The target was a Replication factor A C-terminal domain-containing protein from Mesangiospermae.

Target sequence: MEGDKTSTESVTCTILCIDHTDMCYRVCADCERTISTPISLCSFCHSSNSKRLFRILMSVATHTQVLTVICFDRVSTLLFGCSADHFFNFAKLHPFSEITVNEILEGEMFTMTLSKPINANAQHIRVTSAVPLSSKFRPAIQVLRESYAS

Starting nanobody binder, numbered sequentially along its chain: EVQLVESGGGLVQPGRSLTLSCAASGFPFSIFPMGWYRQAPGKQRELVAAILKDFTAYADSVKGRFTISRDNAKNSIYLQMNSLRPEDTALYYCAKGDNISLGPEVSLDADYWGQGTQVTVSS

Predicted starting complex, target first:
């Protein structure tokens, strides 16, 4: 049985930066199993219908630590305000979107719930929820659209 | 595979300056904290400086004399060492970690290390 130890904690933190060079992975749209690149077919159900899900490494600062954490699709969708496919389709049309999101999220403060890895092979603390401290927080896609409105 | 390659060590006279460099590869460079450790003969390895983005932290023994910096475009960190003293003589290691802690003393949770570059401060 993996995961002899589970711990969670809530922290107030500030996003310092995100890994804007590797923010998603592909899954089968029908069963959501991970699709290995470069093959675009689901190995379980053989569907060619795929979608992207967010998977984003980031650094955050608490009052006592600077931590590397990982945000999967649900939490990242809250930060971005859109699906991974929507974001990357937008970014295809606006070539600096990925770098700009890093700048948009930098300095934003959250209460995050952090979960330590389930097993010894997992390497990153997972963010299981993120609630902005500021009521003025704007999801990244909204800020990007305003930047490119012309 | 994570690789950390230090350079810039050497023999210098007290009061002089030296810049160490560390080229990193094999991981998303910009989001992981990195730092410099040193180990003098007969002493335990100690953290000298740590950095992530604009956040920097230093051991008390080097504050005001050493400056850590980072260049994400070159996947490199640097240690500018000014006003060198004989007690700065050590093997200097580049390190990558996951966590900088601001306890009574600054620490870096380092999981990968370079091979080190020797700095010798001697008359």
């Amino acid at each position: 049985m993996e995961g002899d130890k589970t711990s969670t904690e809530s922290v107030t933190c500030t996003i310092l930066c995100i890994d804007h060079t590797d923010m998603c992975y592909r899954v089968c749209a029908d069963c959501e199993r991970t699709i290995s690149t470069p093959i675009s077919l689901c190995s379980f159900c053989h569907s060619s219908n795929s979608k992207r899900l967010f998977r984003i490494l980031m650094s955050v600062a608490t009052h006592t630590q600077v931590l590397t954490v990982i945000c999967f699709d649900r939490v990242s969708t809250l930060l971005f305000g859109c699906s991974a496919d929507h974001f990357f389709n937008f970014a295809k049309l606006h070539p600096f979107s990925e770098i700009t999101v890093n700048e948009i999220l930098e300095g934003e403060m959250f209460t995050m719930t952090l979960s330590k890895p389930i097993n010894a092979n997992a390497q990153h603390i997972r963010v299981t929820s993120a609630v902005p401290l500021s009521s003025k927080f704007r999801p990244a896609i909204q800020v990007l659209r305003e930047s490119y409105a012309s | 595979e994570v690789q950390l390659v230090e350079s810039g060590g050497g023999l210098v006279q007290p009061g002089r300056s030296l810049t160490l460099s560390c080229a990193a590869s094999g991981f998303p460079f910009s989001i992981f904290p990195m730092g410099w450790y040193r180990q003098a003969p007969g002493k335990q390895r100690e953290l000298v400086a740590a950095i992530l983005k604009d956040f920097t932290a230093y051991a008390d023994s080097v504050k005001g004399r050493f400056t850590i910096s980072r260049d994400n475009a070159k996947n490199s960190i640097y240690l500018q060492m000014n006003s060198l003293r004989p007690e700065d003589t050590a093997l200097y290691y580049c390190a990558k970690g996951d966590n900088i802690s601001l306890g009574p003393e600054v620490s870096l949770d380092a999981d990968y290390w370079g091979q080190g570059t020797q700095v010798t401060v001697s008359s």

All structures and outcomes described here were computed, and none was verified by experiment.

Our calculations indicated that swapping binder proline 28 to glycine, serine 30 to tryptophan and isoleucine 100 to valine disfavored complex formation relative to the starting design. In CDR1, Pro28 had rested against target Asp19 and Ser30 had grazed target Cys17, while in CDR3 the Ile100 backbone had hydrogen-bonded to that of target Val66. The variant could not be placed reliably, and the starting design remained the current lead.

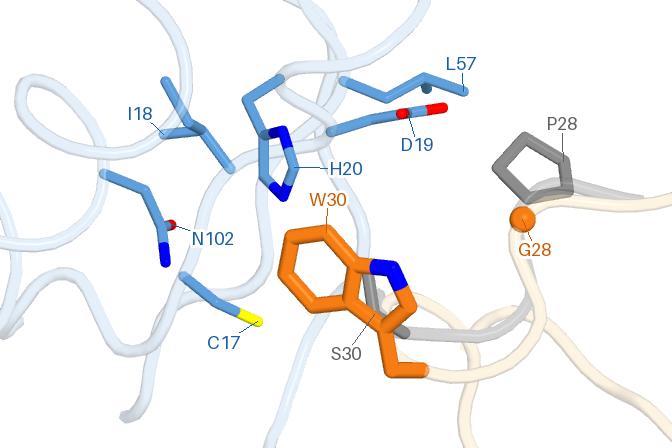
Serine 30 to tryptophan and proline 28 to glycine, with old side chains in gray, new ones in orange, and target residues including Cys17 and Asp19 in blue. Only one of the repeated predictions is pictured each time, with dashes for its possible hydrogen bonds; a bond that most other predictions lack is treated as absent in the text.

With asparagine 99 to aspartate and isoleucine 100 to leucine in the binder, the predicted complex was far looser than with the current lead. Asn99 had lain against target Leu67, beside the backbone pairing of binder Ile100. No dependable structure emerged. A negative charge next to a hydrophobic residue may have been costly, although neither swap was tested alone.

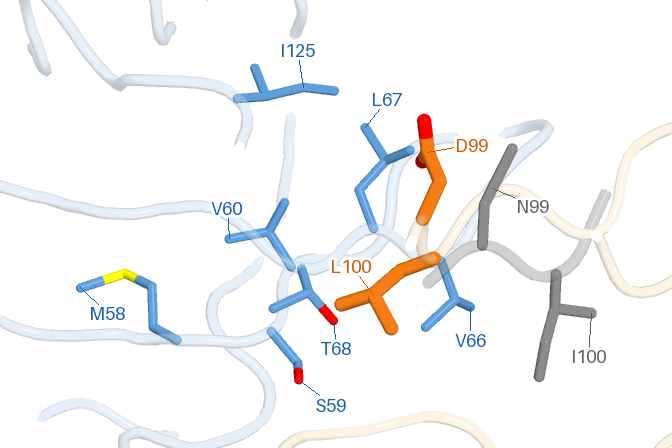
Isoleucine 100 to leucine and asparagine 99 to aspartate, overlaid on the earlier design's pose, near target Val66, Leu67 and Thr68.

When binder aspartate 98 to threonine was introduced, what we saw was far tighter predicted binding. Both residues made the same main-chain hydrogen bond with target Thr68, so the contacts did not explain the gain. Threonine is uncharged and favors an extended backbone, which may have suited a CDR3 segment running along a target strand. This design became the current lead.

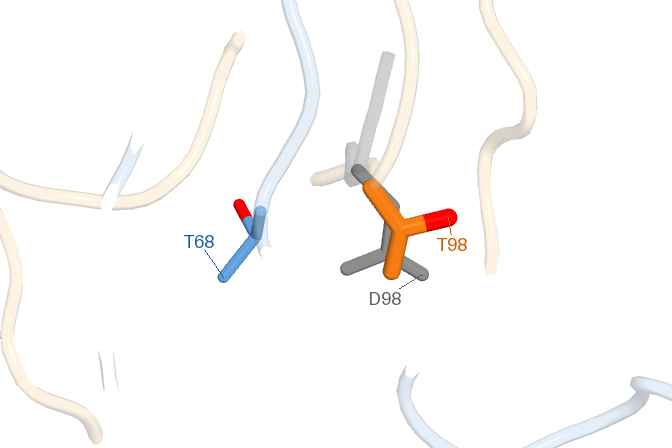
Aspartate 98 to threonine beside target Thr68.

The combined change of binder phenylalanine 32 to leucine, leucine 52 to lysine and phenylalanine 55 to valine hurt predicted binding severely. Phe32 had contacted target Leu57, Thr68 and His124, and the two CDR2 residues had covered target Val66. The binder now shifted, bringing Leu32 against target Phe96 and Thr100 and Lys52 into salt bridges with target Glu103 and Glu106. Val55 had no stable partner, and CDR1 lost contacts with target Cys17, Asp19 and Thr68. The new charge pairs apparently could not make up for the original packing.

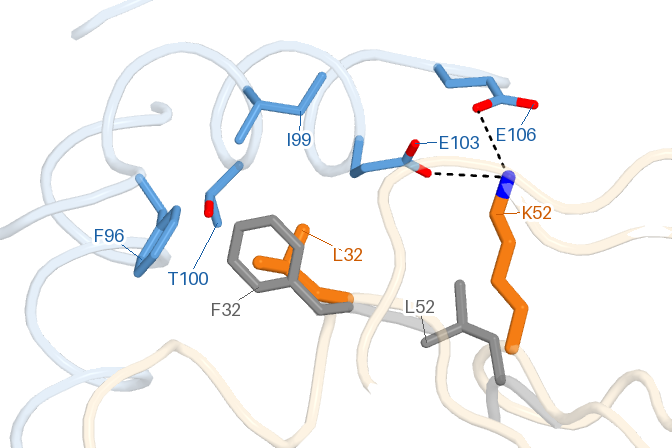
Phenylalanine 32 to leucine and leucine 52 to lysine, with the old binder overlaid on the new pose, near target Phe96, Thr100, Glu103 and Glu106.

Swapping binder proline 28 to valine, phenylalanine 32 to tyrosine and threonine 98 to aspartate was predicted to disfavor complex formation strongly. The original residues had engaged target Asp19, the patch around His124 and the Thr68 backbone, respectively, but the variant's position was uncertain. Restoring Asp98 probably contributed, given the earlier single swap at that site.

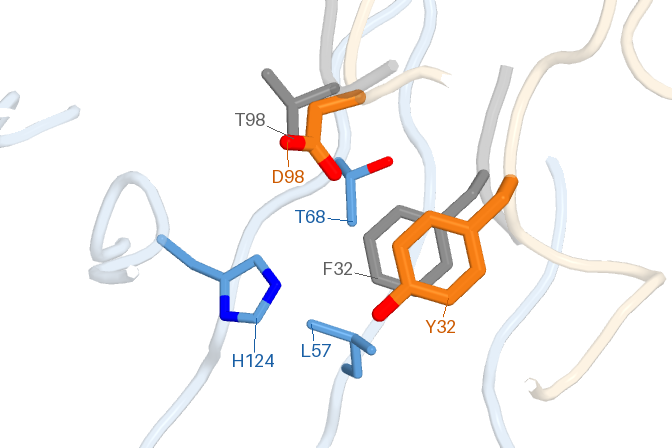
Phenylalanine 32 to tyrosine and threonine 98 to aspartate near target Leu57, Thr68 and His124.

Here binder serine 30 to valine and isoleucine 100 to tyrosine lowered computed binding sharply. Ser30 had only brushed target Cys17, whereas Ile100 had paired with the backbone of target Val66. A bulky ring might have disturbed that pairing, but there was no trustworthy structure to confirm it.

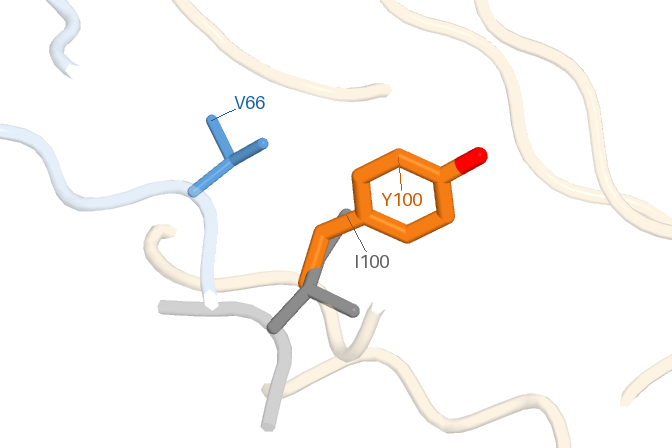
Isoleucine 100 to tyrosine beside target Val66.

Our calculations indicated that binder proline 28 to arginine with threonine 98 to serine disfavored complex formation. Where Pro28 had touched only target Asp19, Arg28 formed salt bridges with target Asp19 and Asp22 and reached Leu57, but it also approached the positive charge of target Arg55. Ser98 kept the backbone bond to target Thr68. Repulsion, or added flexibility at either position, may have outweighed the salt bridges.

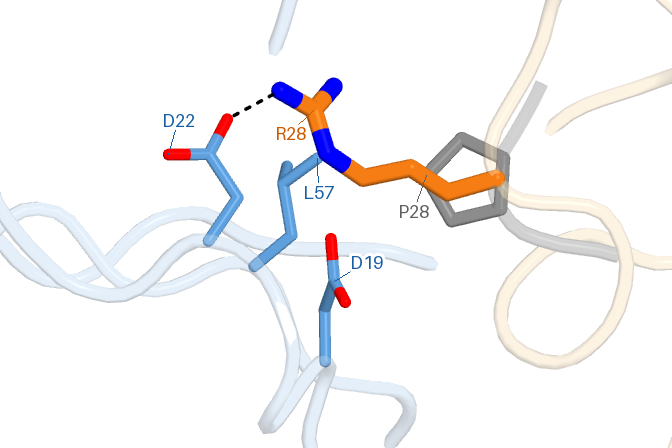
Proline 28 to arginine near target Asp19, Asp22 and Leu57.

The complex formed by the target and the binder bearing isoleucine 31 to alanine was modelled as far looser than with the current lead. Ile31 had nestled among target Cys17, Ile18, Asp19 and Leu57, with its backbone hydrogen-bonded to target Thr68. This swap alone left no reliable binding mode, suggesting that a methyl group was too small to fill the site.

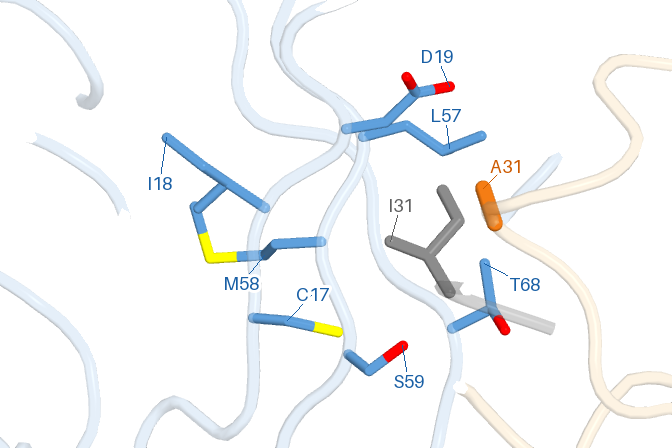
Isoleucine 31 to alanine among target Cys17, Ile18, Asp19 and Leu57.

Introducing isoleucine 31 to leucine, proline 33 to leucine and leucine 102 to tyrosine into the binder gave far looser predicted binding. Besides reshaping the side chain at 31, these swaps replaced Pro33, which had skimmed target Thr68, and Leu102, which had met target Thr64 through packing and a backbone bond. The new arrangement was too uncertain to attribute the loss to any one of them.

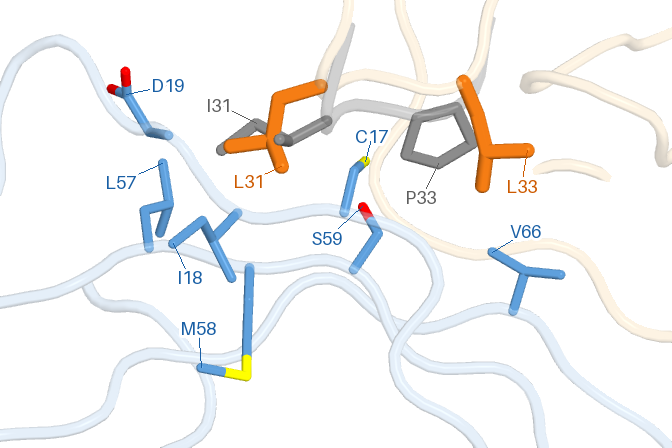
Isoleucine 31 to leucine and proline 33 to leucine near target Cys17, Leu57 and Val66.

The change of binder isoleucine 31 to proline, lysine 53 to arginine and leucine 102 to isoleucine greatly hurt modelled binding. In CDR2, Lys53 had leaned on target Leu16, hydrogen-bonded to its backbone and formed a salt bridge with target Glu106. The variant's contacts could not be established. Proline may have distorted CDR1, though the swaps facing target Glu106 and Thr64 could also have mattered.

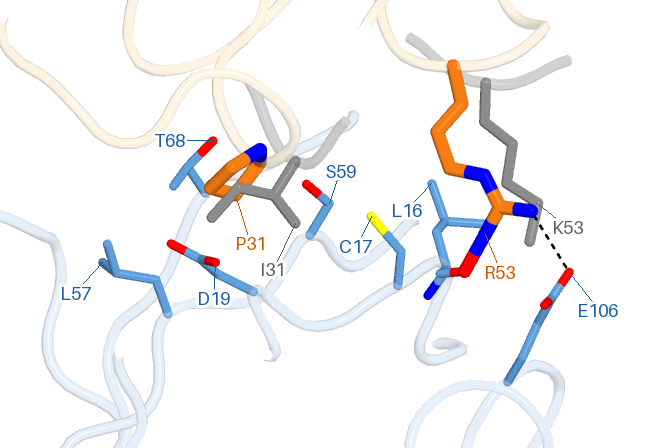
Isoleucine 31 to proline and lysine 53 to arginine near target Leu16, Cys17, Thr68 and Glu106.

Binder phenylalanine 55 to valine, isoleucine 100 to valine and leucine 102 to phenylalanine together strongly disfavored complex formation in the calculations. Val55 still touched target Val66, both CDR3 backbone bonds persisted, and Phe102 extended its packing from target Thr64 to Gln65 and Val66. The backbone of binder Ile31 even gained a hydrogen bond to target Ser59. These contacts did not account for the loss.

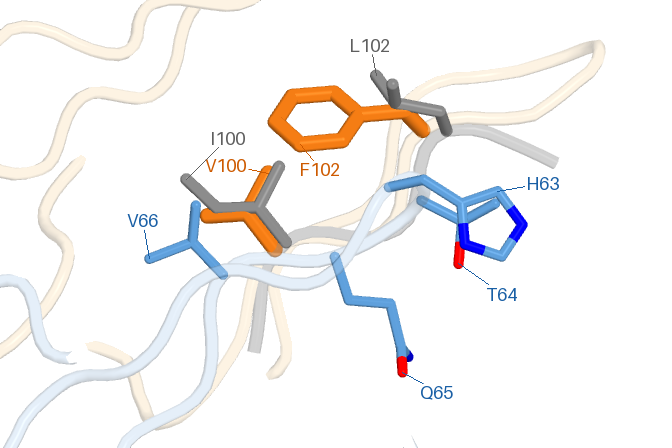
Leucine 102 to phenylalanine and isoleucine 100 to valine along target His63 to Val66.

Here binder isoleucine 31 to arginine and threonine 98 to serine lowered predicted binding steeply. No credible placement was found for the variant. A long, charged side chain plausibly fitted poorly where Ile31 had met target Cys17, Ile18 and Leu57, although the serine, opposite target Thr68, may have shared the cost.

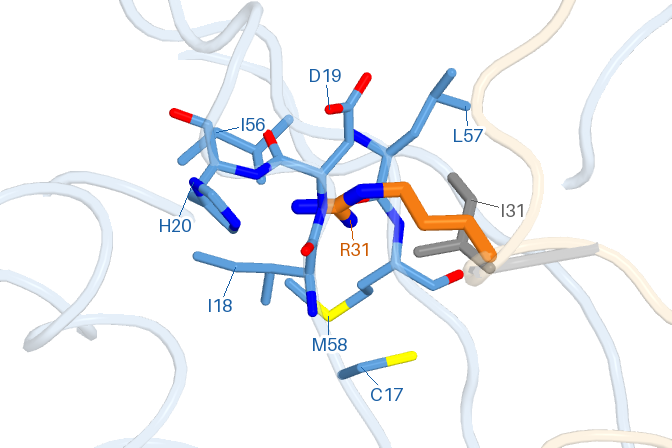
Isoleucine 31 to arginine, overlaid on the earlier design's pose, near target Cys17, Ile18, Asp19 and Leu57.

Our calculations indicated that binder asparagine 99 to leucine with leucine 102 to glutamine heavily disfavored complex formation. In the current lead, Asn99 lay against target Gln65 and Leu67, and Leu102 against target Thr64. The swaps reversed the polar and nonpolar character of these positions, but without a dependable structure the cause remained open.

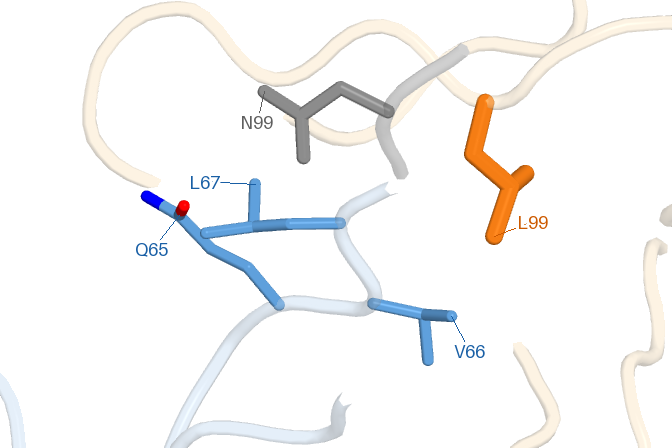
Asparagine 99 to leucine beside target Gln65, Val66 and Leu67.

For the binder bearing threonine 98 to isoleucine, isoleucine 100 to leucine and leucine 102 to tyrosine, the complex was expected to be looser than with the current lead. The backbone pairing survived, and Ile98 added a backbone hydrogen bond to target Thr68. Tyr102 spread over target His63 to Val66 and bonded to the backbones of target Thr62 and Gln65, while binder Phe55 reached target Leu16 and Ala61. The richer contacts left the decline unexplained.

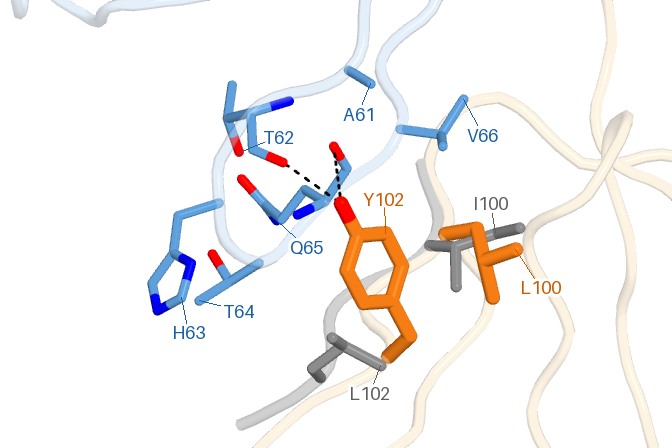
Leucine 102 to tyrosine and isoleucine 100 to leucine along target Ala61 to Val66.

When binder proline 33 to leucine and isoleucine 100 to leucine were introduced, we saw looser computed binding. Both leucines settled against target Val66, while binder Leu52 and Phe55 lost their hold on it. The backbone bond of binder Ile31 moved from target Thr68 to Ser59, and binder Asn99 gained a hydrogen bond to target Gln65. The leucines may therefore have displaced useful CDR2 packing.

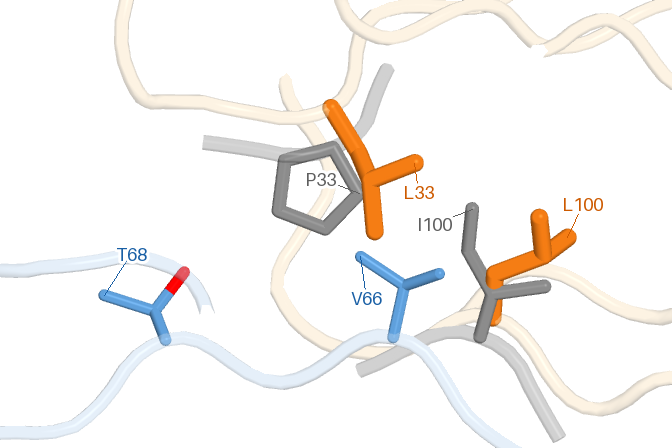
Isoleucine 100 to leucine and proline 33 to leucine near target Val66 and Thr68.

The change of binder isoleucine 31 to valine and phenylalanine 32 to tyrosine helped predicted binding. Val31 retained the contacts with target Cys17, Ile18, Asp19 and Thr68, and exchanged target Leu57 for Met58. Tyr32 preserved the ring's packing on target Leu57, Thr68 and His124 and added a hydrogen bond to His124. Gaining that bond while keeping a branched hydrophobic residue at 31 may have been the advantage, though the swaps were not separated. This design, which still carried Thr98, became the current lead.

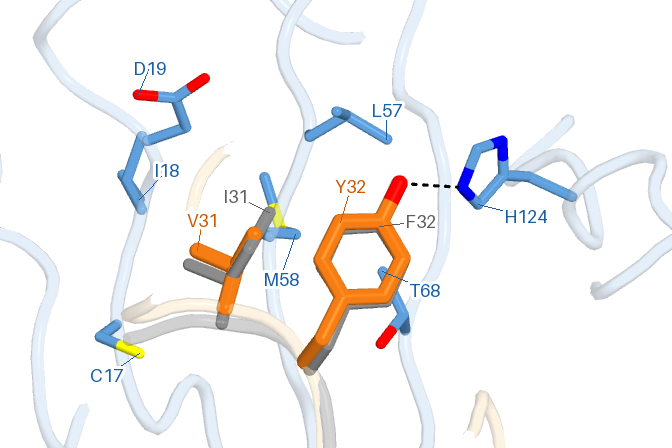
Isoleucine 31 to valine and phenylalanine 32 to tyrosine near target Cys17, Met58, Thr68 and His124.

Swapping binder valine 31 to tyrosine, tyrosine 32 to isoleucine and lysine 53 to phenylalanine was predicted to disfavor complex formation strongly. No reliable complex was obtained. The swaps removed the groups that had bonded to target His124 and Glu106 and put a large ring in the site beside target Cys17, any of which could have been responsible.

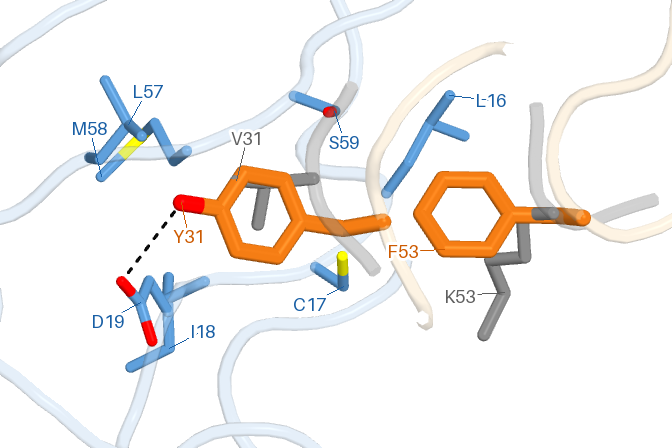
Valine 31 to tyrosine and lysine 53 to phenylalanine near target Leu16, Cys17 and Met58.

Here binder serine 30 to arginine, asparagine 99 to glutamine and isoleucine 100 to methionine raised predicted binding. Whereas Ser30 had scarcely reached target Cys17, Arg30 hydrogen-bonded to target Asn102 and the backbone of target Ile18. Gln99 kept contact with target Leu67 but not Gln65, and Met100 maintained the backbone pairing with target Val66. Binder Leu102 gained packing on target Gln65 and Val66, while binder Leu52 lost contact with target Ser59. Arginine's reach offered one possible explanation, but the credit belonged to the swaps jointly, and all three were kept.

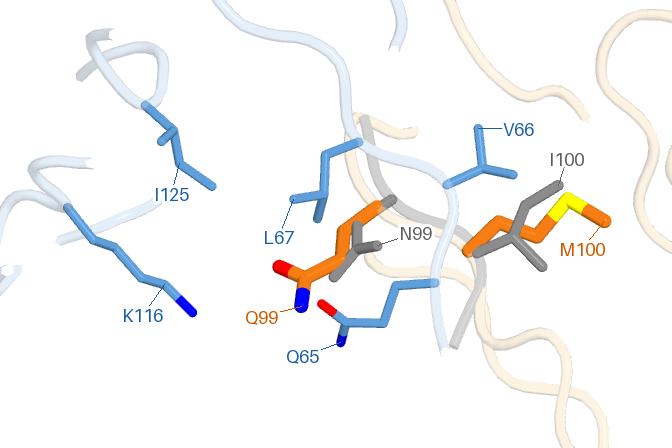
Asparagine 99 to glutamine and isoleucine 100 to methionine near target Gln65, Val66 and Leu67.

This design was the best overall, combining Arg30, Val31, Tyr32, Thr98, Gln99 and Met100. Its interface was modelled with confidence, and its predicted binding far exceeded that of the starting design.

Final sequence: EVQLVESGGGLVQPGRSLTLSCAASGFPFRVYPMGWYRQAPGKQRELVAAILKDFTAYADSVKGRFTISRDNAKNSIYLQMNSLRPEDTALYYCAKGTQMSLGPEVSLDADYWGQGTQVTVSS

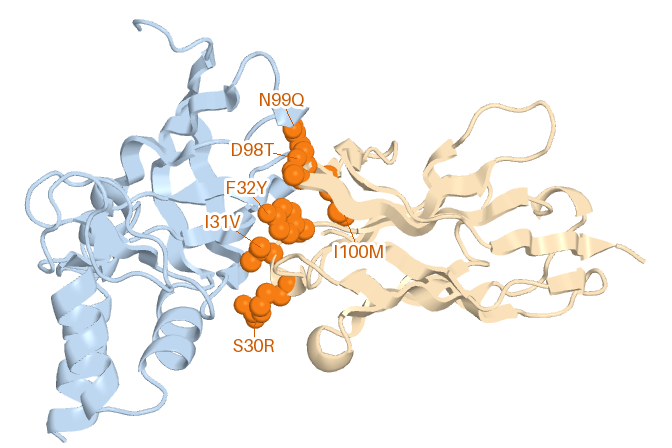
The whole final complex, with the target in pale blue, the binder in pale orange and side chains that differ from the start as orange spheres.

Taken together, the predictions favored a binder whose CDR3 positions 98, 100 and 102 paired with the backbone of target Thr68, Val66 and Thr64. Threonine was strongly preferred to aspartate at 98, and the best combination had glutamine at 99, methionine at 100 and leucine at 102. In CDR1, they favored a compact, branched hydrophobic residue at 31, tyrosine at 32 against target His124, and a long hydrogen-bond donor at 30. In CDR2, hydrophobic Leu52 and Phe55 covered target Val66, and Lys53 supplied a positive charge opposite target Glu106.

The clearest predicted liabilities were alanine at 31 and aspartate at 98, since only those positions were varied alone. More tentatively, the predictions argued against bulky or charged residues at 31, replacing Pro28 or Leu102, and disturbing the CDR2 packing on target Val66, even when the swaps created new contacts.